Client: My target is a phage gp6-like head-tail connector protein from Pedobacter: MITLPLAKQYLNIHPSNTTDDVMIQLLMDAAIIQATQITDADNSLIDLSLLKDVATNYMHRENYLDVDNGGLILSNTTVQIINKYRKVIIY

The starting design is a 75-residue minibinder: QNSSSEDYEQYYIFLHMFPEASDFINELFVELREAMARGSESSRRRIRQIIANIRDLEVERRHLSRLIRQLEEQQ

Predicted starting complex, target first:
Amino acid sequence: MITLPLAKQYLNIHPSNTTDDVMIQLLMDAAIIQATQITDADNSLIDLSLLKDVATNYMHRENYLDVDNGGLILSNTTVQIINKYRKVIIY
Amino acid sequence: QNSSSEDYEQYYIFLHMFPEASDFINELFVELREAMARGSESSRRRIRQIIANIRDLEVERRHLSRLIRQLEEQQ
């Protein structure tokens, strides 16, 4: 799983700059919730997909004029990694 | 008293992610070659998607390389 210090490093935010910590943590929590609905995997590629998910939504946070209630915008990188580890539902 | 242990943790996390991303890119190149060999009309859409996926992952791999280099310069 990812941590706030890891996400801030990925975003190139100095550890002492706490301006966006609450928002980054919220994005991390949302990313984790969305991923666990699709996959049980917890490995380096899943963690990379979570970081990318947080970064995508952090970088574009000002562009959400009427954000759907459905969750985070997924990058193509996140989609490919999540699909690689998507759990199989057999009816 | 020096650098925190968290800096070491972040460095090694990114350092591990880099080869995993590279391995996934290699898997996508295998899929690309297989899709090109099939040559069907439905394969053309899949080929374009695989190329886009490779491109996006290569952007991420370069980003990881920069993060790793930055942390190495800090020690």

How does it sit?

Consultant: All structures and binding outcomes here are computed, not measured. The binder lays two helices against the target. On the first, Phe14 rests on the target's Leu6, Gln9 and Tyr10, Met17 on Asp47, Leu48 and Leu51, and Phe24 on Leu45, Gln80, Ile81 and Lys84. On the second, Glu60 hydrogen-bonds to the target's Tyr10 and forms a salt bridge with its Lys52.

Client: Is the first trial, Q10N/E20A/E58Q, neutral for binding?

Consultant: No, it is predicted to help, and becomes the incumbent. The shorter Asn10 gives up packing on the target's Pro5 but hydrogen-bonds to Gln9. Ala20 touches the target's Ser44 as well as Leu45, and removes a charge beside that leucine. Position 58 has no steady contact either way. No single edit can take the credit.

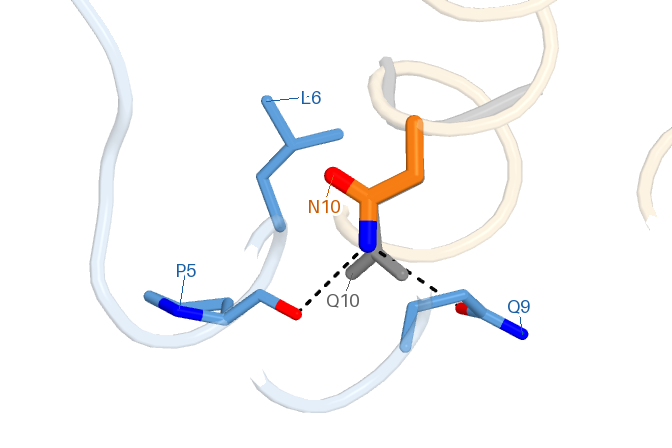
Q10N beside the target's Pro5, Leu6 and Gln9, with the old side chain gray, the new one orange and target residues blue. Here and below, any dashes link polar atoms that lie close in one sampled model; the text goes by what most predictions agree on, which may be fewer bonds.

Client: Would you expect E6W/N53P/E60L to destabilise the complex?

Consultant: Yes, severely: the prediction finds no reliable pose. The incumbent's Glu6 touches the target's Pro5, and Asn53 hydrogen-bonds to Asn76 and Thr77. Proline may disrupt the second helix, and leucine cannot make Glu60's polar bonds to Tyr10 and Lys52.

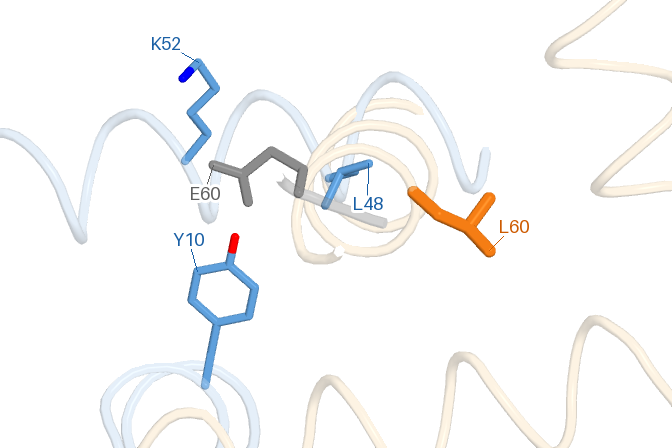
E60L laid onto the incumbent's pose, near the target's Tyr10, Leu48 and Lys52.

Client: What's the binding outcome of F24D?

Consultant: A large predicted reduction, with no dependable placement. The binder's Phe24 covers the target's Leu45 and Ile81. Aspartate is short and charged, so it probably suits that greasy patch poorly, despite the nearby Lys84.

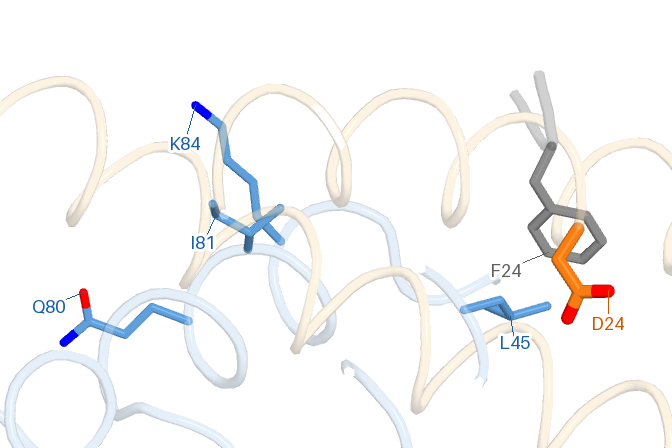
F24D with the target's Leu45, Gln80, Ile81 and Lys84.

Client: Suppose A20H/A52M were present. Would this be a poorer binder?

Consultant: Yes, a far poorer one in the model, with its position left uncertain. Ala20 sits against the target's Ser44 and Leu45, while Ala52 grazes Thr77. Both replacements are bigger, so either might crowd the interface.

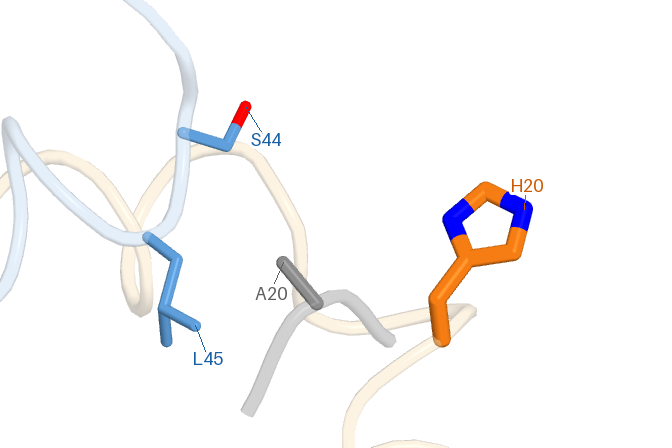
A20H laid onto the incumbent's pose, beside the target's Ser44 and Leu45.

Client: Does the R46W variant lose affinity?

Consultant: Yes, predicted affinity falls sharply and no convincing complex forms. The binder's Arg46 only brushes the target's Gln80, so contacts hardly explain this. Losing the positive charge or adding a rigid ring might matter.

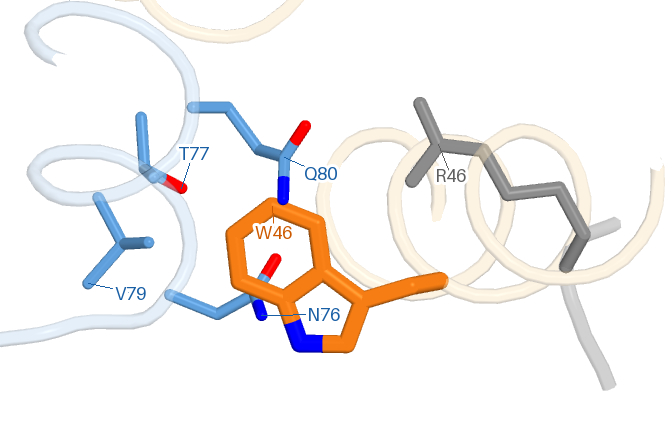
R46W laid onto the incumbent's pose, near the target's Asn76, Thr77, Val79 and Gln80.

Client: Is N53Q/L57D/L67A a neutral change?

Consultant: No, it is predicted to be very detrimental, leaving the pose unresolved. The binder's Leu57 rests on the target's Thr77 and Leu67 on Tyr10. Aspartate and alanine offer much less nonpolar surface, and the longer Gln53 could misplace Asn53's hydrogen bonds. Their shares cannot be separated.

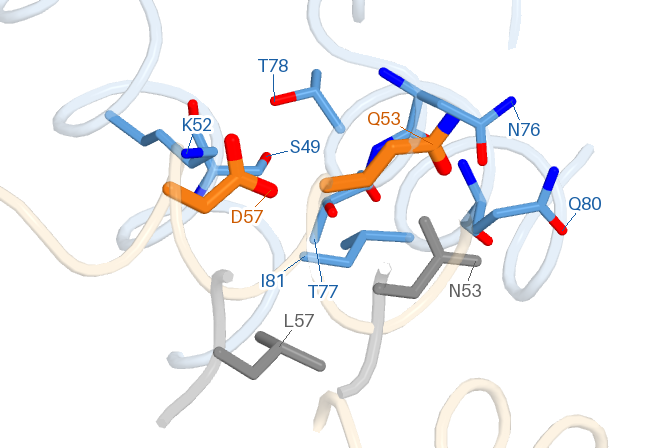
N53Q and L57D laid onto the incumbent's pose, near target residues including Lys52, Asn76 and Thr77.

Client: Would you expect S42R to destabilise the complex?

Consultant: No, the complex is predicted to be stabilised, and this becomes the incumbent. Neither serine nor arginine at binder position 42 holds a steady contact, and Phe24 even loses its packing on the target's Gln80. An indirect effect on the helix or overall charge is possible.

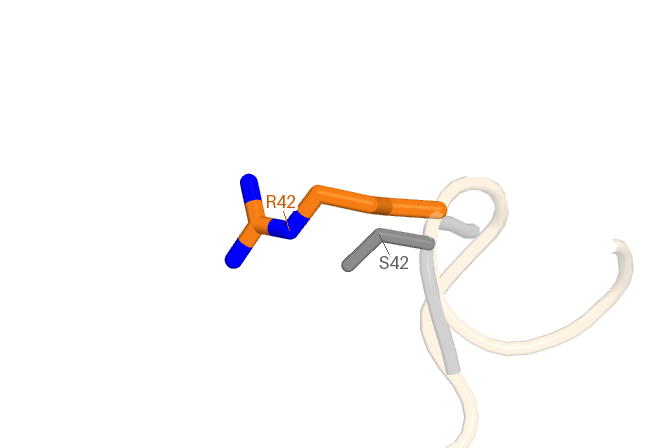
S42R, with no target residue close enough to draw.

Client: What does H16E do to binding?

Consultant: No meaningful shift is predicted, so the incumbent stays. Histidine and glutamate both just skim the target's Ser44, which suggests that this edge position tolerates either.

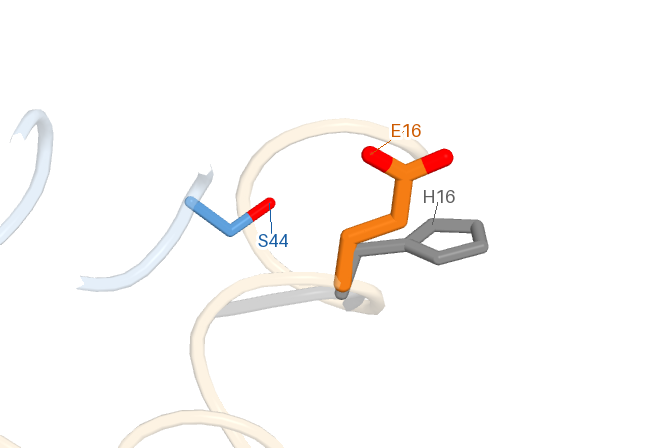
H16E beside the target's Ser44.

Client: With S5A/R46D present, would it be a poorer binder?

Consultant: Yes, a poorer one by prediction. Binder position 5 makes no lasting contact, and Asp46 loses arginine's faint touch on the target's Gln80, though Asn53 gains packing on Thr77. Together with R46W, this hints that Arg46 matters, but S5A could contribute.

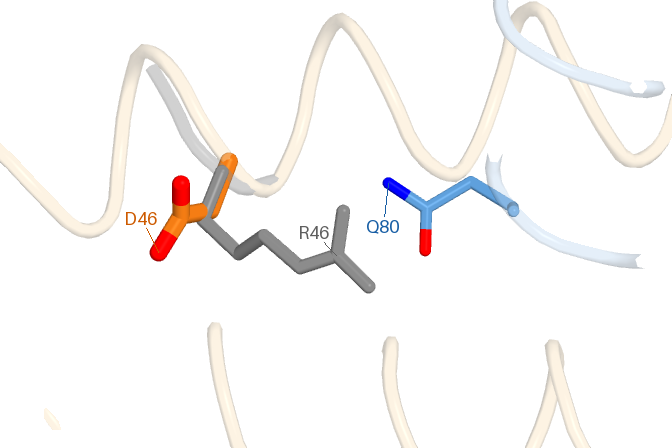
R46D near the target's Gln80.

Client: Does F24Y/A35L/M36K lose affinity?

Consultant: No, it gains predicted affinity and takes over as incumbent. Tyr24 keeps phenylalanine's contacts with the target's Leu45, Ile81 and Lys84, consistent with a ring suiting that patch. Binder positions 35 and 36 have no steady contacts before or after, so the source of the gain is unclear.

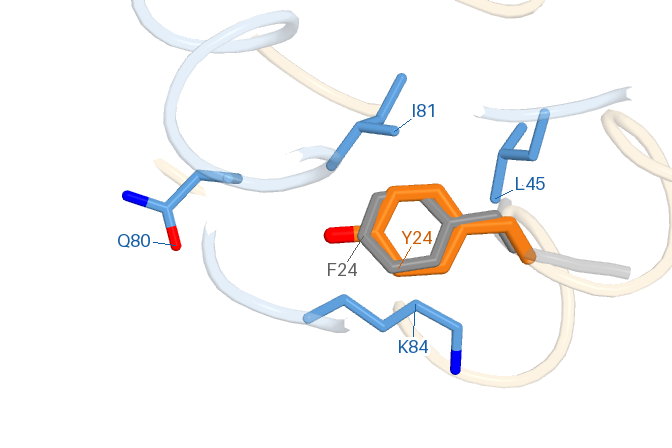
F24Y with the target's Leu45, Gln80, Ile81 and Lys84.

Client: Is F14Y/Y24Q/N53Y neutral for binding?

Consultant: No, the model finds it highly detrimental and cannot settle on a pose. Gln24 removes the ring over the target's Leu45 and Ile81, echoing F24D. But Tyr14 also adds a hydroxyl where phenylalanine meets Leu6, Gln9 and Tyr10, and Tyr53 adds bulk beside Asn76 and Thr77.

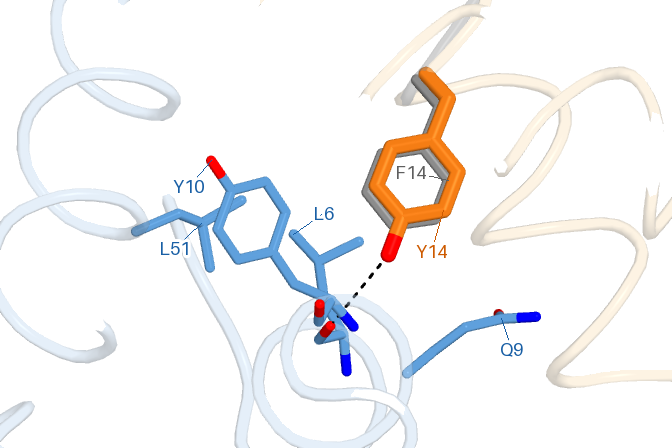
F14Y with the target's Leu6, Gln9, Tyr10 and Leu51.

Client: Would you expect A20Y/L57Y/E60F to destabilise the complex?

Consultant: Yes, greatly, with no trustworthy arrangement predicted. Large rings replace Ala20 against the target's Ser44, Leu57 against Thr77, and Glu60 between Tyr10 and Lys52. Crowding is plausible, and phenylalanine cannot supply glutamate's hydrogen bond or salt bridge.

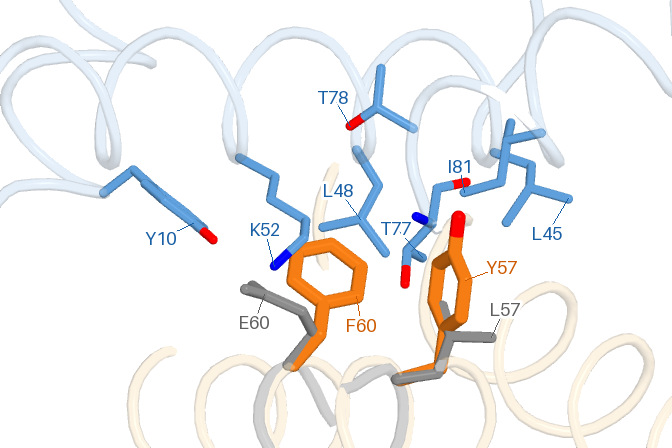
E60F and L57Y laid onto the incumbent's pose, near target residues including Tyr10, Lys52 and Thr77.

Client: What's the outcome of F14M/N53D?

Consultant: Little predicted change, and the incumbent stands. Met14 only grazes the target's Leu6 and Gln9 and loses Tyr10. Asp53 drops the bond to Asn76 but keeps the one to Thr77 and packs there, while the binder's Asp56 loses a salt bridge to Lys52. Aspartate's resemblance to asparagine may explain its tolerance, though the edits could offset each other.

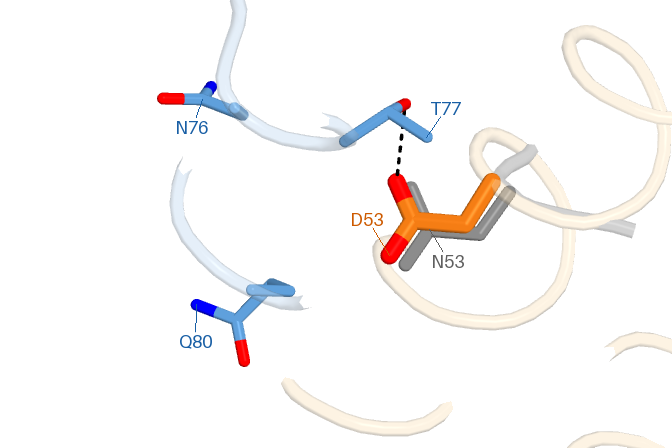
N53D with the target's Asn76, Thr77 and Gln80.

Client: Suppose L64N were present. Would binding be poorer?

Consultant: Yes, far poorer in the prediction, which no longer places the binder with confidence. Its Leu64 lies against the target's Leu48. A polar amide probably cannot replace that hydrophobic contact, and asparagine is also less favorable in a helix.

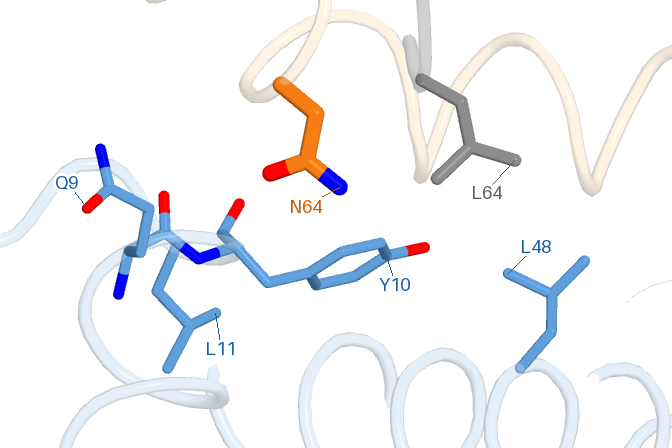
L64N laid onto the incumbent's pose, near the target's Gln9, Tyr10, Leu11 and Leu48.

Client: Does D7N/H16E lose affinity?

Consultant: No, predicted affinity rises, making this the incumbent. Asp7 scarcely reaches the target's Gln9, whereas Asn7, whose amide can both donate and accept, hydrogen-bonds to it. Glu16 merely skims Ser44. Since H16E alone is neutral on an earlier incumbent, D7N is the likelier cause.

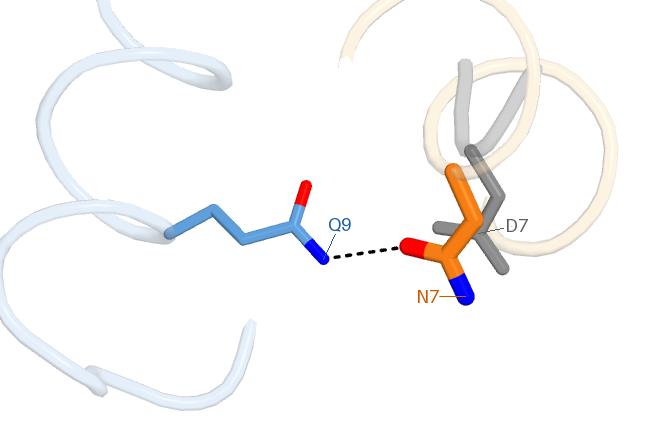
D7N beside the target's Gln9.

Client: Is Y8R neutral for binding?

Consultant: Yes, about neutral by prediction, so it is not kept. Neither residue at binder position 8 engages the target steadily. Elsewhere, the binder's Gln49 loses a hydrogen bond to Asn76 at little apparent cost.

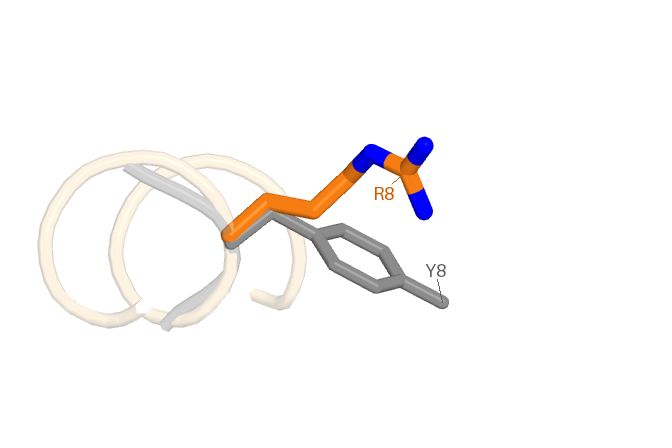
Y8R, with no target residue near enough to draw.

Client: Which design comes out best overall?

Consultant: The one carrying D7N/Q10N/H16E/E20A/F24Y/A35L/M36K/S42R/E58Q. It is predicted to bind far better than the start, with a confidently modelled interface. Its sequence is: QNSSSENYENYYIFLEMFPAASDYINELFVELRELKARGSERSRRRIRQIIANIRDLQVERRHLSRLIRQLEEQQ

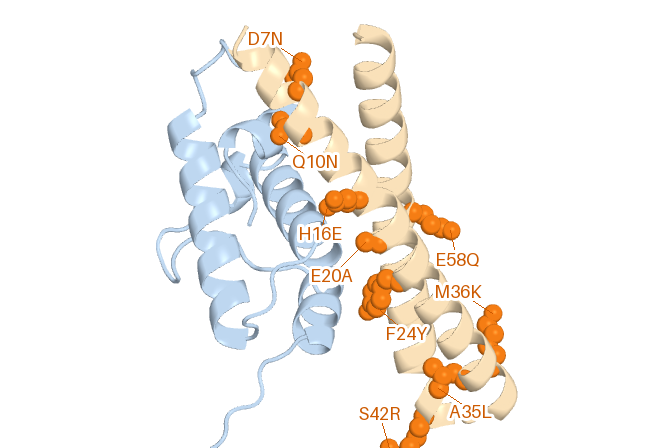
The final complex, with the target pale blue, the binder pale orange and side chains that differ from the start as orange spheres.

Client: So what does this target want from a binder?

Consultant: The predictions favor an aromatic ring at binder position 24, over the target's Leu45 and Ile81, and leucine at 64, against Leu48. Met17 adds packing in that region, though it is never varied. Around these, they favor amides at 7 and 10 for the target's Gln9, asparagine or aspartate at 53 for Thr77, and arginine at 42 and 46, for reasons the contacts leave open.

Evidence from combined edits also supports a small residue at 20, leucines at 57 and 67, and glutamate at 60 facing the target's Tyr10 and Lys52. The predictions argue most clearly against aspartate at 24, asparagine at 64 and tryptophan at 46, and more tentatively against proline at 53 or bulky rings at 20, 53, 57 and 60.